# Mutating a minibinder against L-threonylcarbamoyladenylate synthase

The starting design is an 80-residue helical minibinder aimed at L-threonylcarbamoyladenylate synthase from the Parcubacteria group.

Target sequence: MIRRALSRERVKEAVEVLRLGGIVVFPTETSYGLAVDATNARAVAKVAKLKGRPTEKTFPLIVSSTAMAERYGHLRCLGRRLAKRYWPGALSLVVEARKNSGLARGIIAKDGTIAVRVSSDSTARALSRGLGRPIVSTSANKAGEPSLHDVSHLDFKVDFVLDVGRLPLRRPSTIVRIVEGDMTVLRQGGLRLPKEG

Starting binder: MAEDEFGDWSPADRREFSRDAKRAMRRLFRTYRRMRREGASPEDLAEQRQLMRMLLIMAELSPEFGREFKAKYDEVVREQ

Predicted starting complex, target first:
């Protein structure tokens, strides 16, 4: 399956849509996602309503770099080491959110944590880099429906679509929670781990 | 060279890392023992072993941790 290249201009247009609080469909390493500026409360609320998502569930974030992740969450030394080894990649870290982060309601969980990753998809990283802030990354499908791999099946009204063609079927990210020295695997996904030796 | 890569860590940061790593190791190995007792599939056990080995990255910063990891791995995983 051959991925279509996106022009620099198309990515810049998408970033401008994000700045205005718009919803962007974008490719990730696993499926197409919905992106909004994670610091824009109105935009986050729009996505929550669009997906019919319960208010107690939160949205994961994509950031452009580990440095950006650190501005919003406490990775701790262990998390920083995992990030160095596995980011960019299919690892999501659930970490304590920094106080006064500027993140919208619906991003920080009841226990004070956020879910964050540096995606291996260069378009996903470029959106966050151009915005200068985290983007929400939630699947571009309704609850209970299959993940979106071809934008021709898109069932949401959105403001911009970054169509790179059909995406391959892949496992979701591995999710690891790191809070105050507790490390817990919340989901085993597609992360490539060290071999037995 | 591995020391150079992490040479900007304060003593407090290194202590935090060591505590987190040791706690993570104990929890993941305890989970593996439970899975084996409960008859988990070979595939599920292999996945858990892969997660336990995620901690191998810490041996680069702490030879003591690496030694403890190998000893526990042999005891819990490879012992027959």

The binder's opening loop and first helix lie along the target's Arg76 to Lys84 stretch, with that helix also reaching Gly181 to Met183. Its second helix covers target Leu82, Tyr86, Met183, Val185 and Leu193 and extends to Glu196.

No experiment stands behind these structures or outcomes; all are computed predictions. Each mutant is built on and compared with the baseline, the best design so far.

## 1. p.Gly7Ser

Binder Gly7, in the opening loop, makes no steady target contact. Is p.Gly7Ser predicted to strengthen or weaken binding?

Result: It is predicted to strengthen it, and this becomes the baseline. Ser7 makes no steady contact either, but binder Glu5 replaces Glu60 as the salt-bridge partner of target Arg81. Serine may restrain the flexible loop, though the contacts leave the cause open.

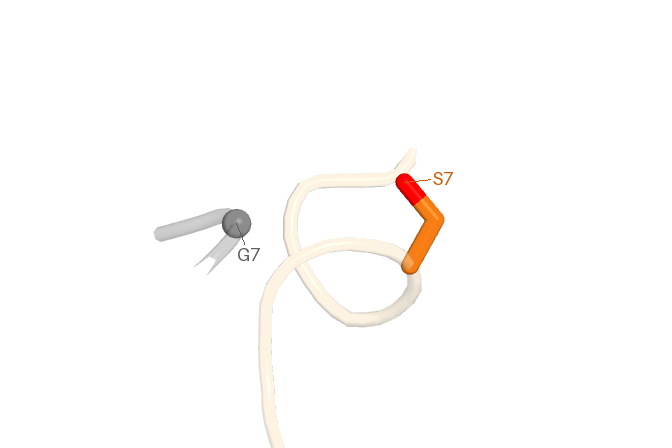
The p.Gly7Ser site, with the old binder laid onto the new pose, shows old in gray and new in orange; target residues, blue in these close-ups, are too distant to appear. These views use one predicted model apiece and draw its polar contacts as dashes; the description keeps to bonds found in a majority of the models.

## 2. p.Glu16Val

In the first helix, binder Glu16 rests against target Arg76 and Cys77 and hydrogen-bonds to the Cys77 backbone. Does p.Glu16Val improve predicted binding?

Result: No, predicted binding declines sharply, and the mutant cannot be placed reliably. Valine's side chain cannot hydrogen-bond, so an anchor is probably lost.

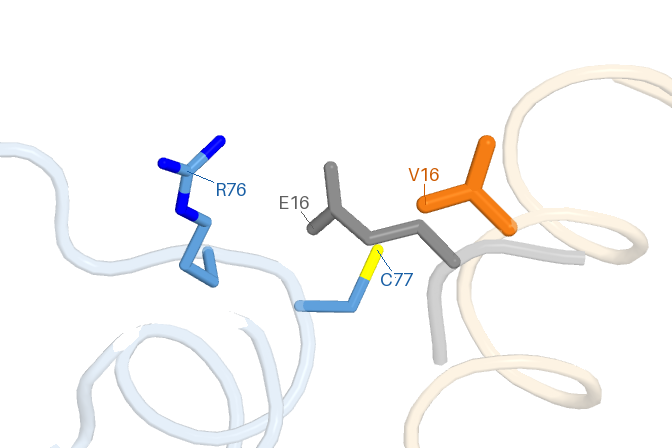
p.Glu16Val is shown with target Arg76 and Cys77.

## 3. p.Phe17Val + p.Arg49Gln + p.Arg53Met

Binder Phe17, in the first helix, contacts target Cys77, Leu78 and Arg81. In the second, Arg49 and Arg53 form salt bridges with target Glu196, and Arg53 also meets Pro194 and Lys195. Is the triple mutant expected to attach better?

Result: No, it is expected to attach far less well, with no dependable binding position. Aromatic packing and salt bridges are removed together, so no single mutation can be blamed.

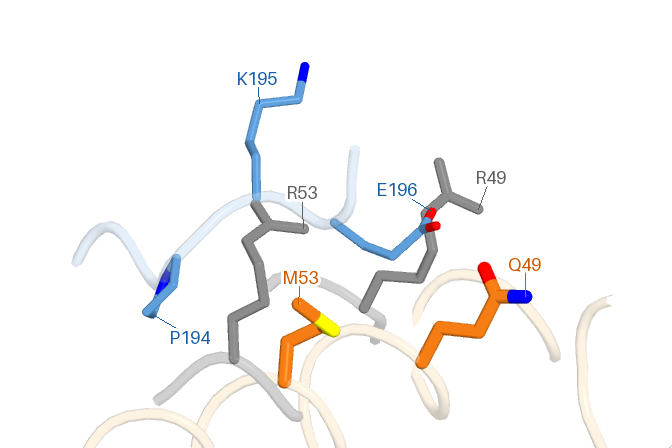
p.Arg49Gln and p.Arg53Met are shown with target Pro194, Lys195 and Glu196.

## 4. p.Glu5Phe

Binder Glu5, in the opening loop, forms a salt bridge with target Arg81. In which direction does p.Glu5Phe shift predicted affinity?

Result: Steeply downward, and the modelled placement becomes uncertain. A bulky, nonpolar ring may be a poor match for the charged surface around target Arg81 and Lys84.

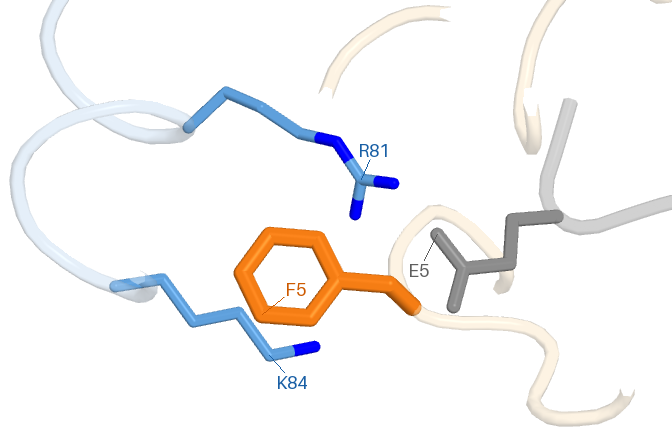
p.Glu5Phe, laid onto the earlier pose, is shown with target Arg81 and Lys84.

## 5. p.Leu51Trp

Binder Leu51, in the second helix, touches target Val185. What happens to predicted affinity with p.Leu51Trp?

Result: Predicted affinity rises, and the mutation joins the baseline. Trp51 spreads across target Thr174, Val176, Met183, Val185, Gln188 and Leu193 and hydrogen-bonds to Gln188. Its broad ring probably covers this largely hydrophobic patch better, outweighing a lost salt bridge between binder Arg53 and target Glu196.

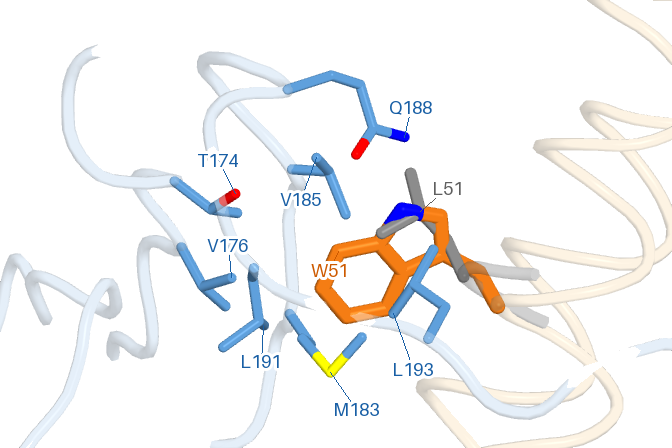
p.Leu51Trp is shown with target Thr174, Val176, Met183, Val185, Gln188 and Leu193.

## 6. p.Glu5Gln

Binder Glu5 still pairs with target Arg81. Is p.Glu5Gln predicted to strengthen or weaken binding?

Result: Neither; predicted binding stays about the same, and the baseline stands. Gln5 only grazes Arg81, so that salt bridge seems dispensable. The trouble with phenylalanine was therefore probably its bulk or hydrophobicity.

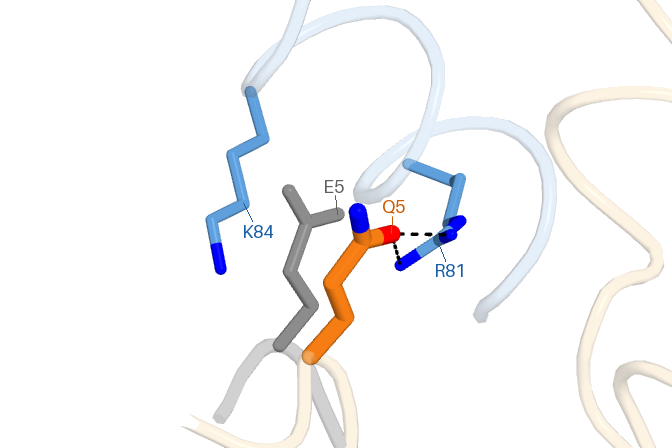
p.Glu5Gln is shown with target Arg81 and Lys84.

## 7. p.Glu5Gln + p.Glu16Asp

Binder Glu5 pairs with target Arg81, while Glu16 holds target Arg76 and Cys77. Does this double mutant improve predicted binding?

Result: No, predicted binding declines greatly. Gln5 lies against target Lys84, and Asp16 has no lasting contact. Since p.Glu5Gln alone is neutral, p.Glu16Asp is the likely cause: aspartate keeps the charge but appears too short to reach the Cys77 backbone.

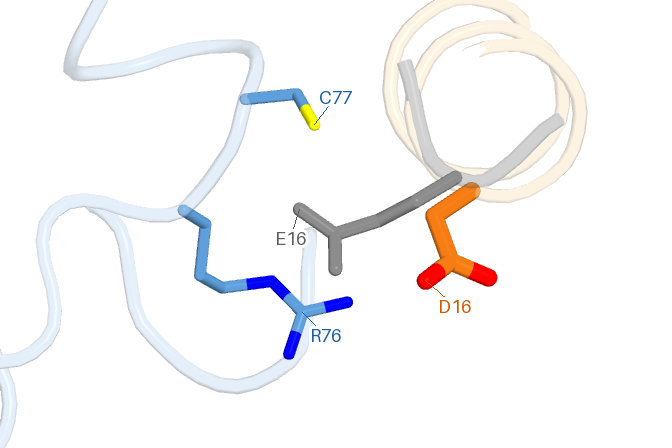
p.Glu16Asp is shown with target Arg76 and Cys77.

## 8. p.Glu16Lys

Binder Glu16 accepts a hydrogen bond from the backbone of target Cys77, beside Arg76. Is the binder expected to attach better after p.Glu16Lys?

Result: No, it is expected to attach much less well, and no credible pose emerges. Lysine has the length, but it cannot accept that bond and would bring positive charge near Arg76.

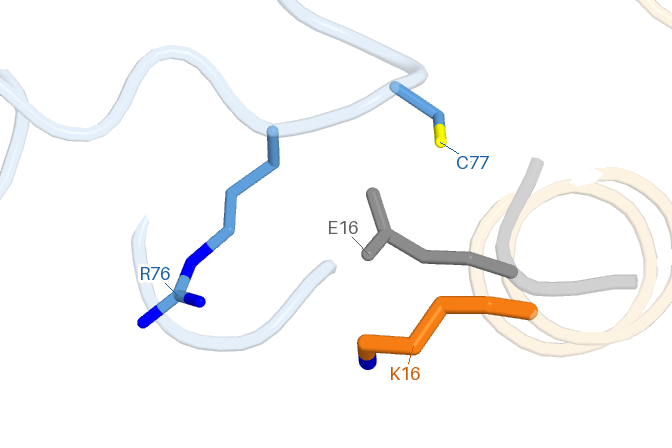
p.Glu16Lys is shown with target Arg76 and Cys77.

## 9. p.Phe6Glu + p.Glu16Lys + p.Arg53Leu

Binder Phe6, in the loop, brushes target Arg81, and Glu16 holds Arg76 and Cys77. Binder Arg53 hydrogen-bonds to the target's Lys195 backbone and touches Glu196. Which way do these mutations shift predicted affinity?

Result: Far downward, without a trustworthy placement. p.Glu16Lys does as much alone, so little can be learned about the other two.

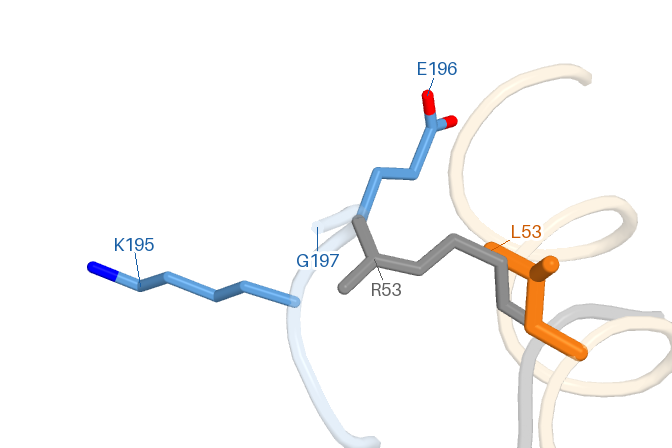
p.Arg53Leu is shown with target Lys195, Glu196 and Gly197.

## 10. p.Glu16Arg + p.Phe17Tyr + p.Trp51Phe

Binder Glu16 and Phe17 together grip target Arg76, Cys77, Leu78 and Arg81, while Trp51 covers the patch around Val185. What happens to predicted affinity when all three change?

Result: Predicted affinity falls heavily, and the pose is unresolved. Losing Glu16 could be enough, judging by earlier mutants, but the three effects cannot be separated.

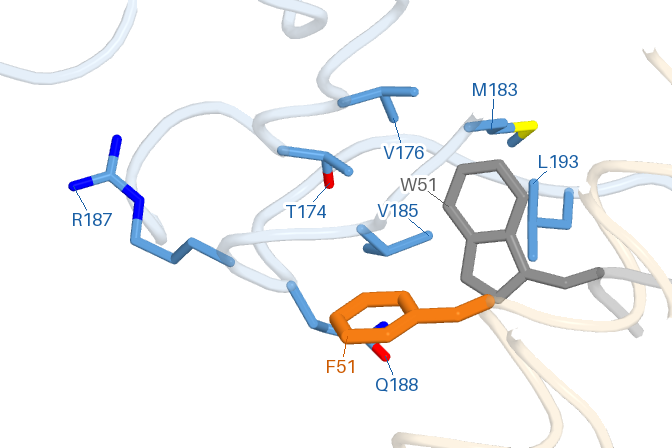
p.Trp51Phe is shown with target Thr174, Val176, Met183, Val185, Gln188 and Leu193.

## 11. p.Arg23Met

Binder Arg23, in the first helix, hydrogen-bonds to the backbone of target Glu180. Is p.Arg23Met predicted to strengthen or weaken binding?

Result: Neither; predicted binding holds about level, and the baseline keeps Arg23. Met23 leans on target Gly181, whose backbone gains a hydrogen bond from the binder at Asp20. These contacts may offset the lost one.

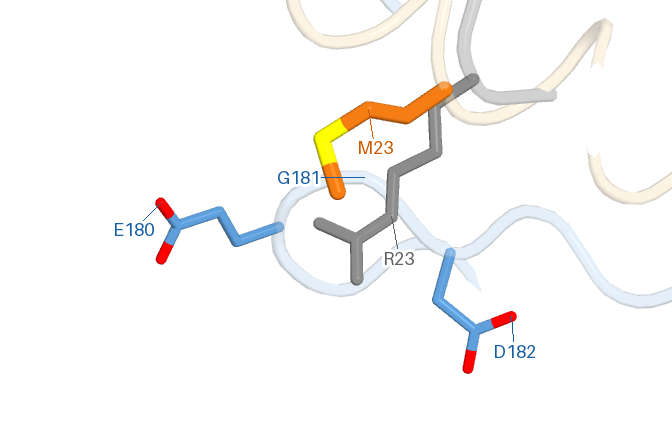
p.Arg23Met is shown with target Glu180, Gly181 and Asp182.

## 12. p.Ile57Thr

Binder Ile57, in the second helix, sits against target Pro194. Does p.Ile57Thr improve predicted binding?

Result: No, predicted binding is on a par, and the mutation is not kept. The smaller, polar Thr57 makes no steady contact, suggesting that isoleucine's packing contributes little.

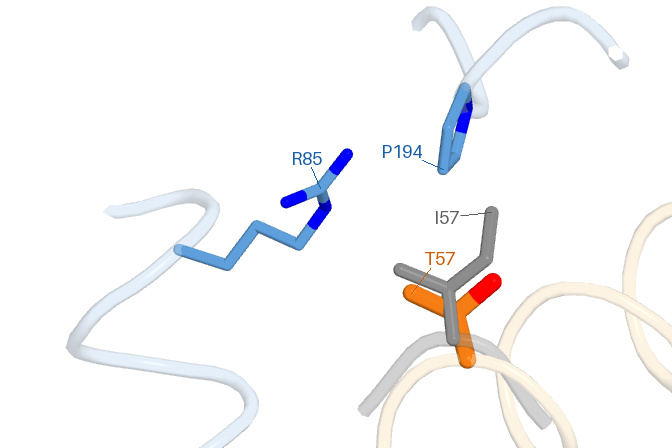
p.Ile57Thr is shown with target Arg85 and Pro194.

## 13. p.Glu16Met

Binder Glu16 lies against target Arg76 and bonds to the Cys77 backbone. Is the binder expected to attach better after p.Glu16Met?

Result: No, it is expected to attach far less well, with no reliable pose. Methionine offers similar length without a carboxylate. Taken with aspartate, this suggests that the site needs both glutamate's reach and its acidic tip.

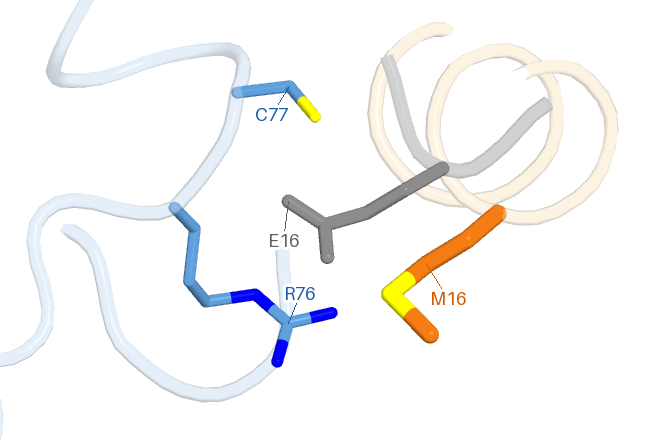
p.Glu16Met is shown with target Arg76 and Cys77.

## 14. p.Trp51Phe

Binder Trp51 spans the patch around target Val185 and hydrogen-bonds to Gln188. In which direction does p.Trp51Phe alone shift predicted affinity?

Result: Downward, so Trp51 stays. Phe51 touches only target Val185 and Gln188, and the hydrogen bond is gone. Like leucine, phenylalanine lacks the indole NH and seems too small to cover the patch.

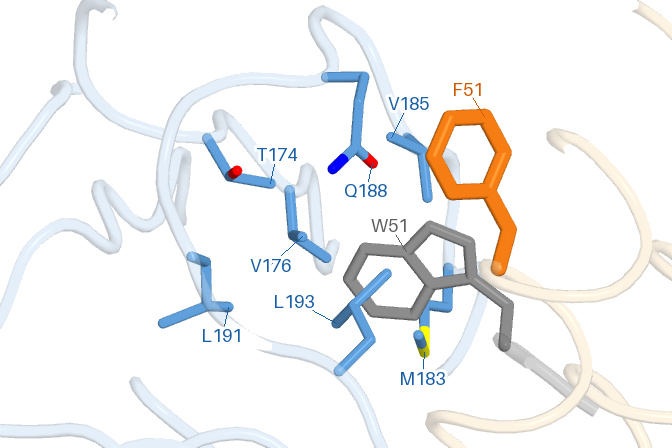
p.Trp51Phe is shown with target Thr174, Val176, Met183, Val185, Gln188 and Leu193.

## 15. p.Met58Leu

Binder Met58, in the second helix, nestles against target Arg81 and Leu82. What happens to predicted affinity with p.Met58Leu?

Result: Predicted affinity holds steady, and the baseline is unchanged. Leu58 keeps both contacts and hydrogen-bonds to Arg81 through its own backbone. Either hydrophobic side chain appears to fit.

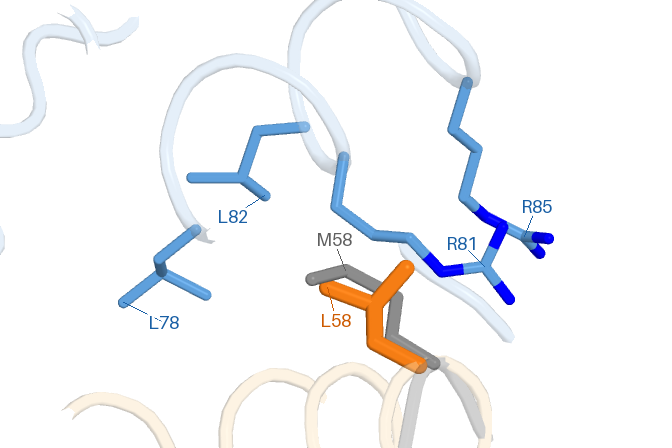
p.Met58Leu is shown with target Leu78, Arg81, Leu82 and Arg85.

## 16. p.Arg53Tyr + p.Ile57Thr

Binder Arg53 bonds to the target's Lys195 backbone and touches Glu196, while Ile57 meets Pro194. Is this pair predicted to strengthen or weaken binding?

Result: It is predicted to strengthen it, and both mutations enter the baseline. Tyr53 lies along target Pro194, Lys195 and Glu196, Thr57 hydrogen-bonds to target Arg85, and binder Tyr73 gains a hydrogen bond to Glu196. Because p.Ile57Thr alone is neutral, the ring's packing probably drives the gain, although the two may cooperate.

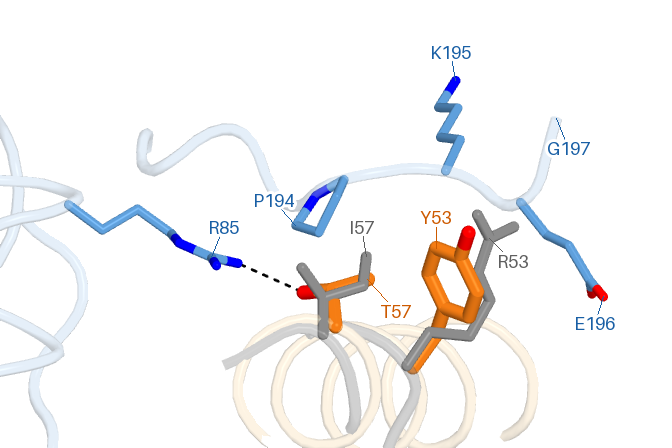
p.Arg53Tyr and p.Ile57Thr are shown with target Arg85, Pro194, Lys195 and Glu196.

## 17. p.Asp13Asn + p.Tyr53Glu

Binder Asp13, in the first helix, touches target Cys77, and Tyr53 lines Pro194 to Glu196. Does this double mutant improve predicted binding?

Result: No, predicted binding declines sharply. Asn13 still touches Cys77, but Glu53 loses steady contact with the target. Trading the ring for a negative charge near Glu196 is a plausible cause, though neither mutation is tested alone.

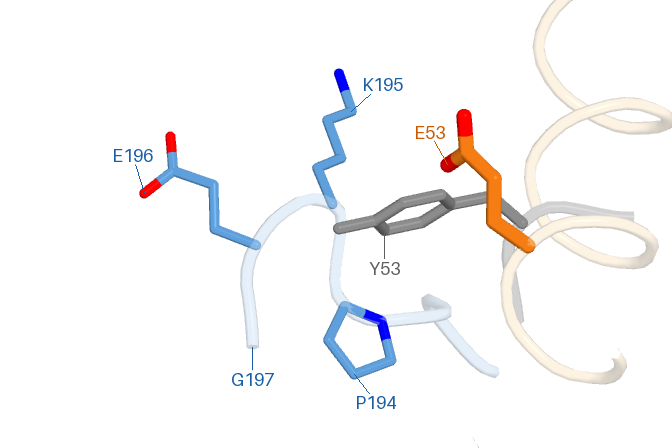
p.Tyr53Glu is shown with target Pro194, Lys195, Glu196 and Gly197.

## 18. p.Glu5Asp + p.Trp9Glu + p.Met58Leu

In the binder's loop, Glu5 pairs with target Arg81, and Trp9 rests on Cys77 and Arg81. Binder Met58 contacts target Arg81 and Leu82. Is the triple mutant expected to attach better?

Result: Yes, it is expected to attach better, and all three mutations are kept. The Asp5 backbone hydrogen-bonds to target Lys84, Glu9 touches Cys77 and forms a salt bridge with Arg81, and Leu58 extends its packing to Arg85. Binder Asp4 and Asp8 gain salt bridges to target Arg85 and Lys84, respectively. A more acidic loop probably suits this basic helix, but no single mutation can take the credit.

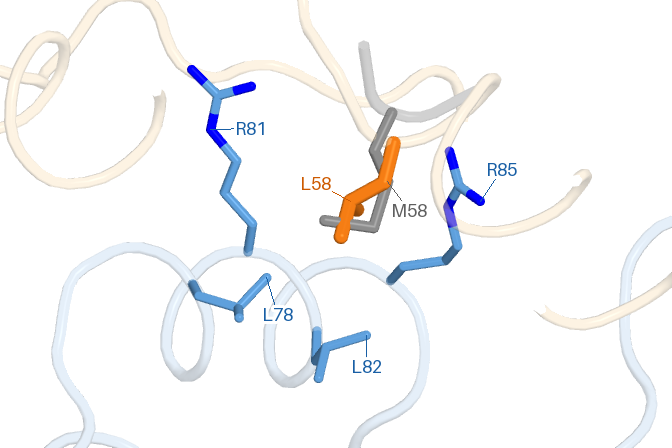
p.Met58Leu is shown with target Leu78, Arg81, Leu82 and Arg85.

## The final design

The best design is mutant 18, carrying p.Glu5Asp + p.Gly7Ser + p.Trp9Glu + p.Leu51Trp + p.Arg53Tyr + p.Ile57Thr + p.Met58Leu. It is predicted to bind far better than the start, with a confidently modelled interface.

Final binder: MAEDDFSDESPADRREFSRDAKRAMRRLFRTYRRMRREGASPEDLAEQRQWMYMLLTLAELSPEFGREFKAKYDEVVREQ

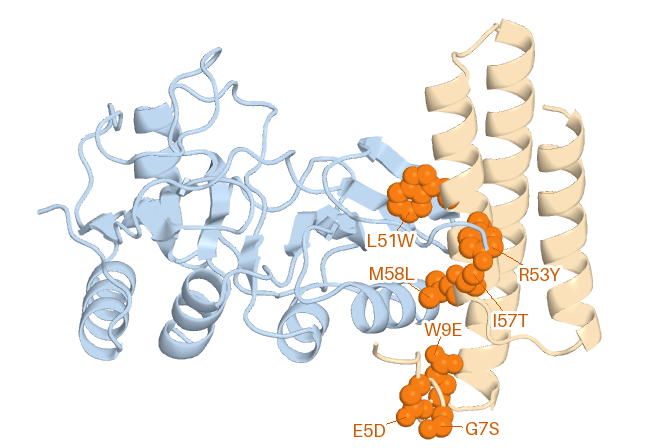
The final complex shows the target in pale blue, the binder in pale orange and side chains that differ from the start as orange spheres.

## What this target wants

The predictions favor glutamate at binder position 16, long enough to reach the target's Cys77 backbone beside Arg76. At position 51 they favor tryptophan, which covers the patch around target Val185 and bonds to Gln188. Tyrosine at 53 suits the target's Pro194 to Glu196 loop, at least alongside Thr57.

The binder's opening loop appears to do best when acidic, facing target Arg81, Lys84 and Arg85, with serine rather than glycine at 7. Binder Phe17 and Met54 supply hydrophobic packing, though their individual worth is untested. There is more latitude at 23 and 57, and 58 accepts methionine or leucine.

The predictions argue against replacing Glu16, even with aspartate, shrinking Trp51 or putting phenylalanine at 5, and less certainly against an acidic residue at 53.